The target was RNA polymerase subunit sigma-70.

Target sequence: MGETDEDLWRDCITGNADAFGALFDRHADAVFRYCLSRCGSWHDAEELVSITFLEAWRQRDRLRPEKDTVLPWLLGVATNANRNRARGSRRHADFLARLPHSDPRHGQHEADHAEAVASRLDAERAVRELLDTTAGLNDGERDVVVLCLMNGIGQEEAAKTLGVRTGTVKSRLHRARAKLAAMNRDLVPIEQLDTTIVEARLP

Starting nanobody (VHH) sequence: QLQLVESGGGLVQAGGSMRLSCAASRNIASFYVGWHRQAPGKQRELVAKIEIASTSYADSVKGRFTISRDNTKNTVYLQMNSLKVEDTAVYYCAAENILLGVSYWGQGTQVTVSS

Modelled complex:
């Protein structure tokens, strides 16, 4: 597909479901990884992806994504949807199944179920351990940690996602890293500890 | 503190297979883990990496190498198939704490592929 996100979005505004399906195919993996990082559950992440794209479709005529990519906006929709997610609701799954370009394999397994299950459990465990580590952060700090450190989203992109200035993302990351280092001193490499000064070198 | 110890290297004929192991001294579930290699006279390069819900490979090894890990054994693996002489290098296990950004390296294991 040679069309830009902006071109596809303009077609979505006119009700073109094929264009929206193309945006889903392009961004669903990145949105899913972010949703998994917020939920810690593969199943809940799949549901959150569905909610995210449904809400994005519903808001297609009221919000204008950035020229180069809709990803920061989609992640913002996902962030809000996660805060409001109703437990057990599945009504949004039908929307994704009806998209003309949806790739149903994003939530399905065709081959070795044992290997797929093991890989899914590994990712869930990693996310849950990471989220537990962030329990001491405030919401703003946790948001930038999840976006930037767990998902590799750039600081400018994270700023767009969260609706804040890039400087705010930078300062939140700085404070979050300091708090994380202080809470996890057992993970600081020995060579970073001054053997003649054992105090105060950690944040 | 995290210690990484590689094993499984050695001599293998071109076209052969070899499996490298990296034993970690603690749980590595919350780490990015990967393998790097350094051939004589060259810079160290990334070979394969496991991130959250994704893996990546250097173009030169795609389809031939597979990275995996077993968190119950605190071990990272590199399965190397269809080996080429160009794969000859010292292979290093690496782990990066995702939230702290701190990296840990093993001492390396020699892989030599003969023609």
């Amino acid at each position: 597909m040679g069309e830009t996100d902006e071109d596809l979005w303009r077609d979505c505004i006119t009700g073109n479901a094929d264009a929206f399906g193309a945006l889903f195919d392009r961004h669903a993996d990145a949105v899913f990884r972010y949703c998994l990082s917020r939920c810690g559950s593969w199943h809940d992440a799949e549901e959150l992806v569905s909610i995210t794209f449904l809400e994005a479709w519903r808001q297609r005529d009221r919000l204008r994504p950035e020229k180069d990519t809709v990803l920061p906006w989609l992640l913002g929709v996902a962030t809000n949807a996660n805060r409001n997610r109703a437990r057990g609701s599945r009504r949004h799954a039908d929307f994704l199944a009806r998209l003309p370009h949806s790739d149903p394999r994003h939530g399905q397994h065709e081959a070795d179920h044992a290997e797929a299950v093991a890989s899914r459990l590994d990712a869930e465990r990693a996310v849950r351990e990471l989220l537990d580590t962030t329990a001491g952060l405030n919401d703003g700090e946790r948001d930038v940690v999840v976006l930037c450190l767990m998902n590799g989203i750039g600081q400018e992109e994270a700023a767009k996602t969260l609706g804040v200035r890039t400087g705010t993302v930078k300062s939140r990351l700085h404070r979050a890293r300091a708090k994380l280092a202080a809470m996890n001193r057992d993970l600081v490499p020995i060579e970073q500890l001054d053997t003649t000064i054992v105090e105060a070198r950690l944040p | 503190q995290l210690q990484l110890v590689e094993s499984g290297g050695g001599l293998v004929q071109a076209g052969g297979s070899m499996r490298l192991s990296c034993a970690a001294s603690r749980n590595i579930a919350s780490f990015y883990v990967g393998w790097h290699r350094q051939a004589p006279g060259k810079q160290r390069e990334l070979v394969a990496k496991i991130e959250i819900a994704s893996t990546s490979y250097a173009d030169s090894v795609k389809g031939r190498f597979t990275i995996s890990r077993d968190n119950t054994k605190n071990t990272v693996y590199l399965q190397m198939n269809s080996l080429k002489v160009e794969d000859t290098a010292v292979y290093y296990c690496a782990a990066e704490n995702i939230l702290l950004g701190v990296s840990y390296w093993g001492q390396g294991t020699q892989v030599t592929v003969s023609s």

Every structure and every gain or loss in binding described here was a computational prediction, and none was checked by experiment.

The first variant, A29L+G101Q (numbered sequentially along the chain), was superior to the starting design by the score. In CDR1, A29 had rested against target R125 and E129, and in the shifted pose the leucine kept only R125. In CDR3, G101 had just grazed target R177, whereas glutamine reached it with a hydrogen bond. That bond may have helped, but the two mutations were not tested separately. Both were carried forward in the incumbent, the best design so far, on which each new variant was built and against which it was judged.

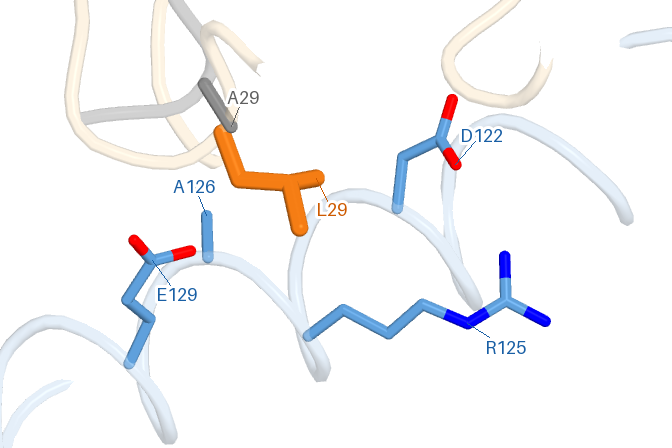
A29L near target D122, R125, A126 and E129, with the old side chain in gray, the new one in orange and target residues in blue. The close-ups each come from a single predicted structure, whose polar contacts are dashed; the discussion ignores those that don't recur across predictions.

I98P was superior by the score and became the incumbent. In CDR3, isoleucine had lain against target L130 and M150, and proline retained only L130. The nanobody shifted: Q1 and R26 lost their bonds to target D186, and R26 left target L187. In exchange, L29 gained target D122 and A126, and S30 also reached A126. Proline restricts the backbone, so it may have favored a loop shape that seated CDR1 better on this helix.

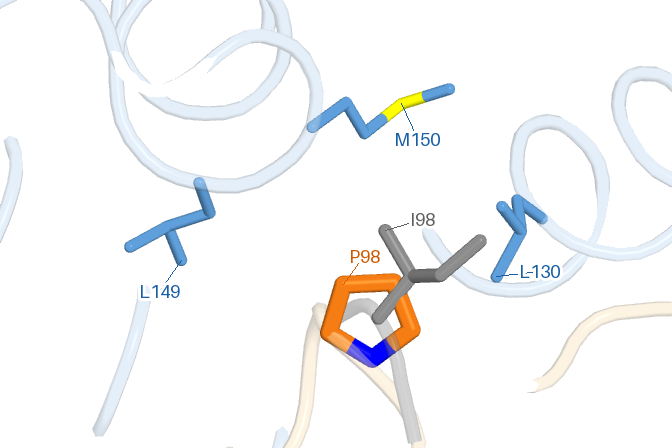
I98P beside target L130, L149 and M150.

I52L, in CDR2, came out about level with the incumbent and was set aside. Isoleucine by then contacted target A123, A126 and V127, while leucine, which branches farther from the backbone, met only V127. Binder A53 picked up target W42 and L100 picked up target V188, but the hydrogen bonds from Q101 and S103 to target R177 and Q192 disappeared. The gains and losses may have cancelled.

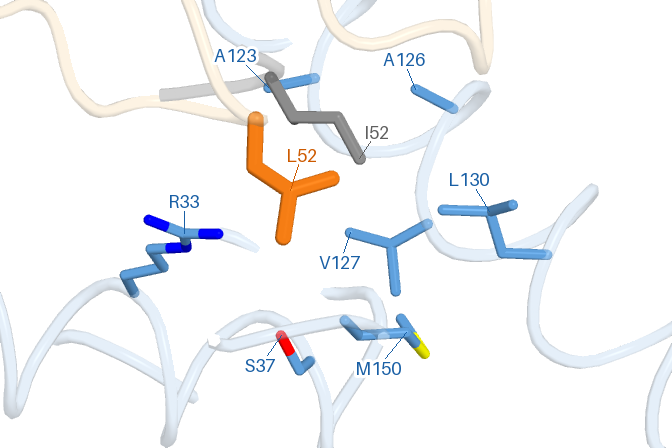
I52L among target residues including A123, A126 and V127.

With T55V the score was essentially unchanged, and the incumbent stayed. Neither threonine nor the similarly shaped valine made lasting contact with the target from this CDR2 position. The pose moved nonetheless, drawing S30 and I52 away from target A126 while adding contacts with target M150, W42 and V188, apparently an even trade.

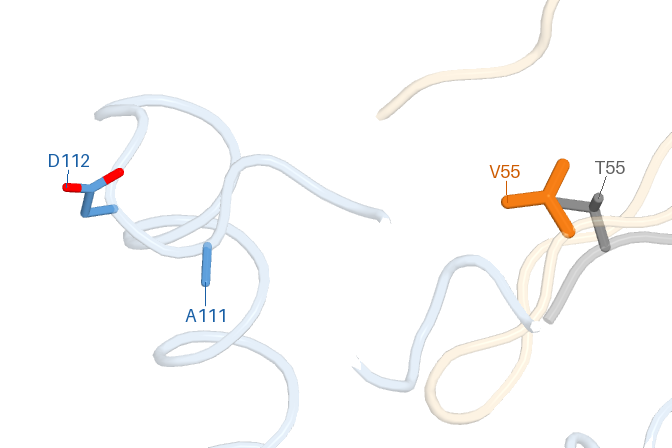
T55V with target A111 and D112.

P98A was far inferior by the score. Proline had sat against target L130, whereas alanine only brushed target L149, and the backbone hydrogen bond between binder S103 and target Q192 was lost. Alanine probably gave up both a useful nonpolar contact and the ring's restraint on CDR3, and P98 was retained.

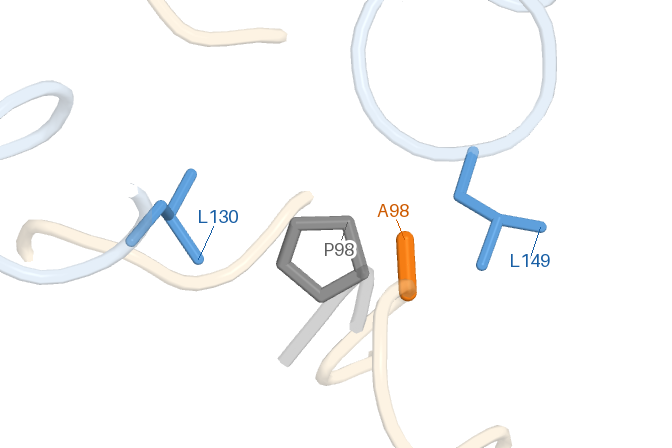
P98A next to target L130 and L149.

The score put L29Y+L99D far below the incumbent. L29 had covered target D122, R125 and A126, and L99 in CDR3 had nestled against target L130, T133 and M150. The variant could not be placed reliably on the target, so its contacts were unknown. Burying a charged aspartate in that largely hydrophobic patch would be expected to be costly, though the bulkier tyrosine could also have contributed.

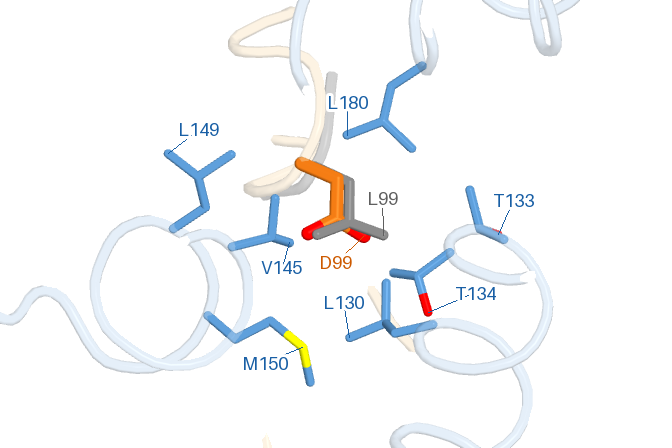
L99D, with the variant laid onto the earlier design's pose, near target L130, T133, M150 and L180.

I52L+A53V+E96R proved superior by the score, and all three mutations entered the incumbent. L52 again kept only target V127. A53 had merely skimmed target R33 and L36, but valine fitted against target F32, R33 and W42, bringing its extra methyl groups to an aromatic patch. Position 96 in CDR3 made no persistent contact with either charge. Since I52L alone had been neutral, V53 was the likeliest contributor, although this variant did not isolate it.

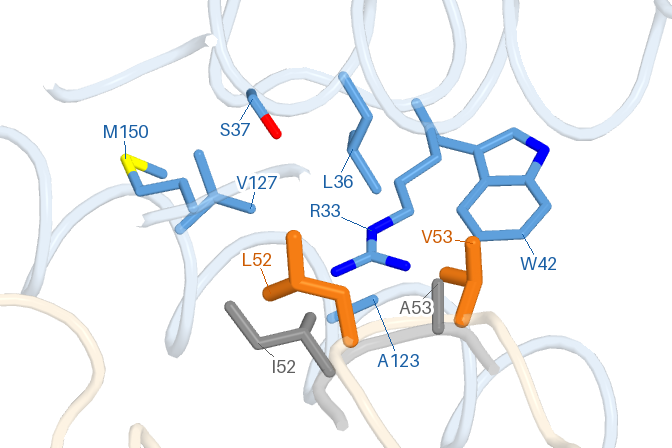
I52L+A53V with target residues including R33, L36, W42 and V127.

E51L+L99V+S103R was inferior by the score and was dropped. In CDR2, E51 had formed a salt bridge with target R33, which leucine hardly reached. V99 kept the old contacts with target L130, T133 and M150 and added T134, V145 and L180, while R103, where serine had been unengaged, paired with target E199. Binder S54 gained a hydrogen bond to R33 as V53 slipped off it. Losing the E51 salt bridge may have outweighed the additions, but the three effects could not be separated.

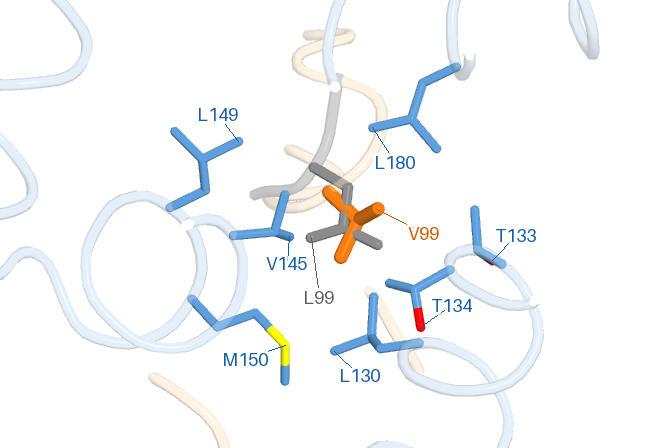
L99V surrounded by target L130, T133, T134, V145, L149, M150 and L180.

By the score, V53G was inferior to the incumbent. Removing the side chain erased the packing against target F32, R33 and W42 and left only a glancing contact with target A123. Binder S30 also came away from target A126. This supported a real role for valine, which was kept, though glycine's flexibility might have added to the loss.

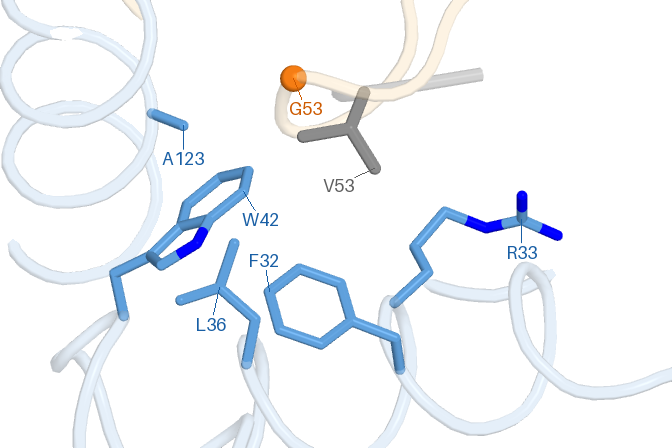
V53G with target F32, R33, L36, W42 and A123.

R96Q scored about the same as the incumbent, so arginine remained. Neither side chain engaged the target consistently, which suggested that the positive charge at this CDR3 position had mattered little in the earlier triple variant.

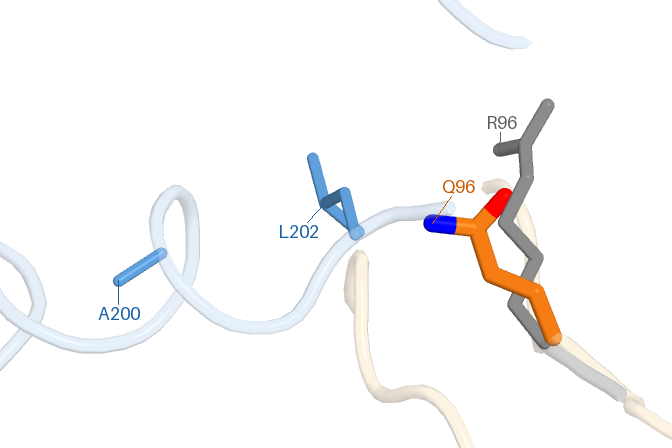
R96Q with target A200 and L202.

L52I+V53A+P98I restored three starting residues and was far inferior by the score. I52 spread from target V127 onto A123, A126 and L130, and I98 added target M150 to L130, but A53 no longer held the aromatic patch. CDR1 lost ground too, with L29, S30 and Y32 losing their packing on target D122, A126 and M150, respectively. The broader contacts of the isoleucines apparently could not make up for the loss of valine and the altered seating of CDR1.

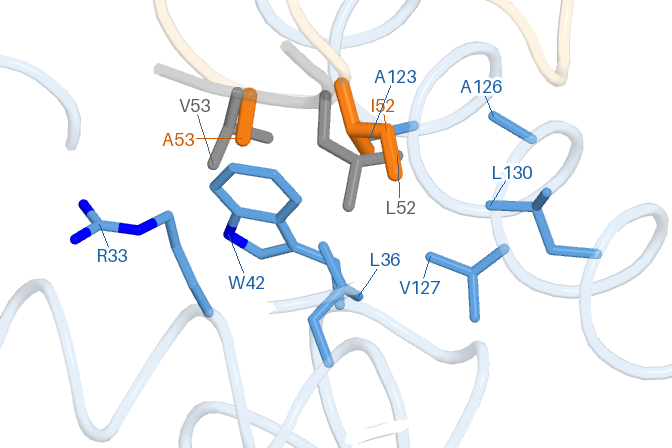
L52I+V53A near target R33, W42, A123, A126, V127 and L130.

P98F turned out inferior by a wide margin, and proline stayed. Phenylalanine still lay against target L130, but in the shifted pose S30 lost target A126, Y32 lost its packing on target M150, and V53 lost target F32. With alanine, isoleucine and phenylalanine all trailing proline, its advantage seemed to come from loop geometry more than from size or hydrophobicity.

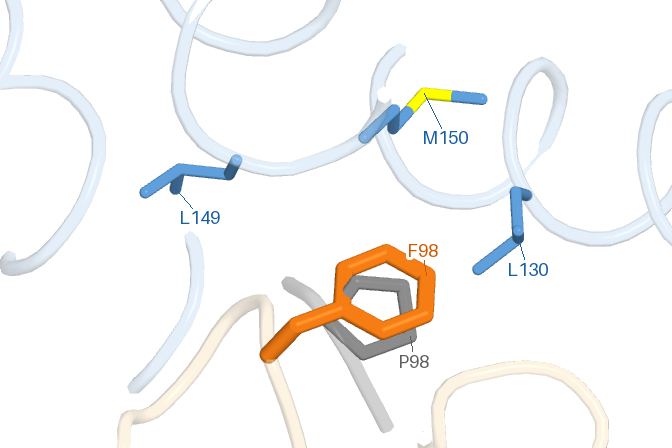
P98F alongside target L130, L149 and M150.

V102D left the score roughly where it was and was not adopted. Valine had only light contact with target Q192, and aspartate had equally light contact with target N184. The pose held, although S30 lost target A126. This CDR3 position probably lay far enough toward the rim for a charge to stay solvated.

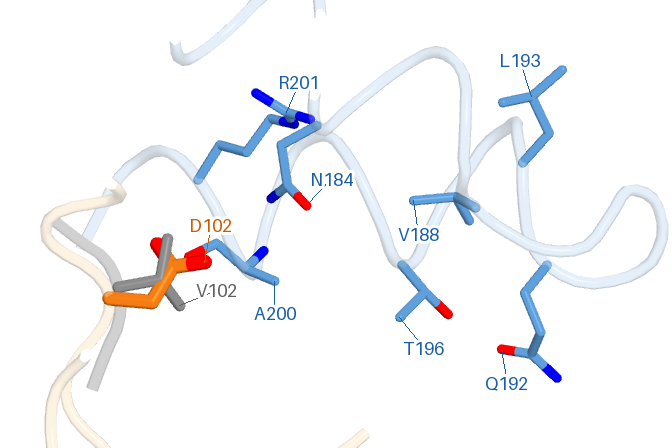
V102D with target residues including N184, V188 and Q192.

E51S+V102Y+Y104F was far inferior by the score. In CDR3, two marginal contacts became firmer: Y102 settled on target V188, P189 and Q192, and F104 on P189. In CDR2, however, serine could not replace the salt bridge to target R33, and V53 lost target F32 and W42. As with the earlier variant lacking E51, extra CDR3 contacts did not seem to compensate for a disrupted CDR2, though no single mutation could be blamed.

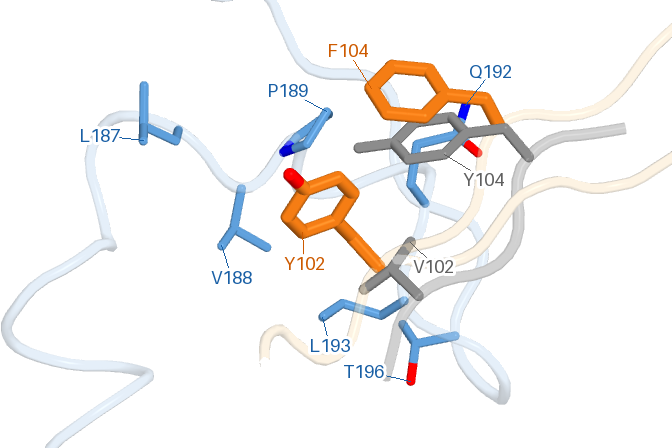
V102Y+Y104F beside target L187, V188, P189 and Q192.

For L52I+P98A, the score was far inferior to the incumbent's. I52 added target A123 and A126 to V127, while A98 left target L130 and scarcely met L149. The salt bridge from E51 to target R33 broke, and V53 parted from target F32 and W42. P98A had already been very damaging alone, whereas isoleucine and leucine at 52 had been comparable, so losing proline was the more probable cause.

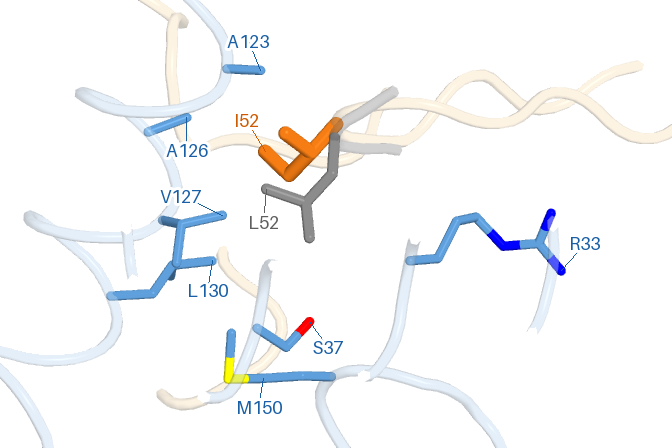
L52I near target R33, A123, A126 and V127.

L29F+L99G was inferior by the score and was discarded. The nanobody took a different pose altogether. Where L29 had contacted target D122, R125 and A126, F29 lay against target F20, F53, L54 and W57, with a backbone hydrogen bond to target S50. G99 had nothing to offer target L130, T133 and M150 and only grazed target R201. Removing that hydrophobic anchor may have released the original site, though phenylalanine could also have favored the new one.

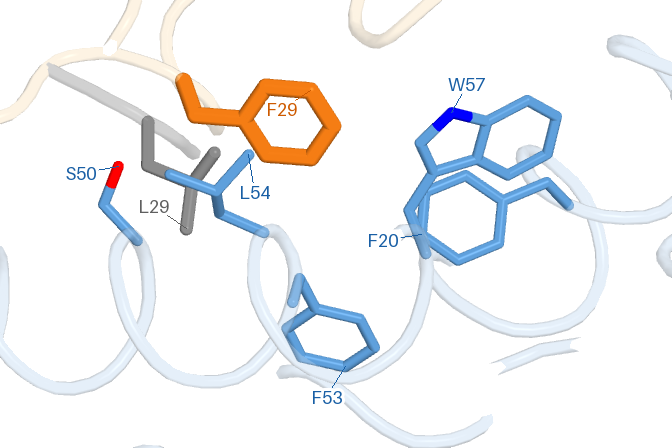
L29F, with the old binder laid onto the new pose, among target F20, S50, F53, L54 and W57.

S54T+S56Y was on a par with the incumbent and did not replace it. In CDR2, threonine, like serine, only skirted target R33, while Y56 made a hydrogen bond to R33 from a previously unengaged position. Binder Y104 also gained a hydrogen bond to the backbone of target L187. The contacts did not explain why these additions brought no clear benefit.

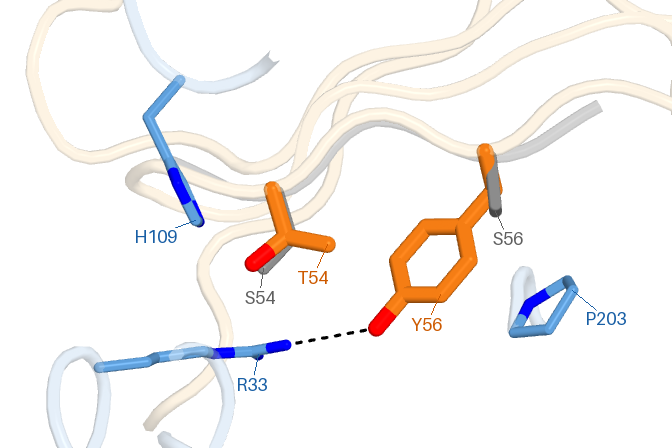
S54T+S56Y with target R33, H109 and P203.

The best design overall carried A29L+I52L+A53V+E96R+I98P+G101Q. It was far superior to the starting nanobody by the score, and its interface was predicted with confidence.

Final sequence: QLQLVESGGGLVQAGGSMRLSCAASRNILSFYVGWHRQAPGKQRELVAKIELVSTSYADSVKGRFTISRDNTKNTVYLQMNSLKVEDTAVYYCAARNPLLQVSYWGQGTQVTVSS

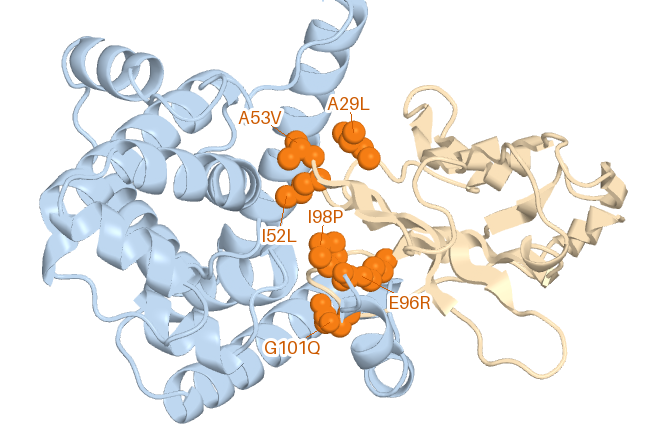
The whole final complex, with the target in pale blue, the binder in pale orange and the side chains that differ from the start as orange spheres.

The predictions favored a binder that covered the target's helical surface from D122 to T133, together with M150, and also reached the patch at F32, R33 and W42. In CDR3, the clearest preference was for proline at 98, against target L130. Beside it, aliphatic L99 and L100 supplied the packing, the latter on target L180 and N184. In CDR2, the favored arrangement was a compact hydrophobic valine at 53, leucine or isoleucine at 52, and a glutamate at 51 to pair with target R33, although 51 and 99 were only ever changed alongside other positions. In CDR1, L29 lay along the helix, S30 hydrogen-bonded to target E129 and Y32 to the backbone of target M150, while framework N71 bonded to target D122.

Binder positions 54, 55, 56, 96 and 102 each tolerated a substitution without clear gain. The predictions argued against replacing P98 or stripping the side chain from 53 and, less directly, against aspartate or glycine at 99 and against trading the E51 salt bridge for more contacts at the edge of CDR3.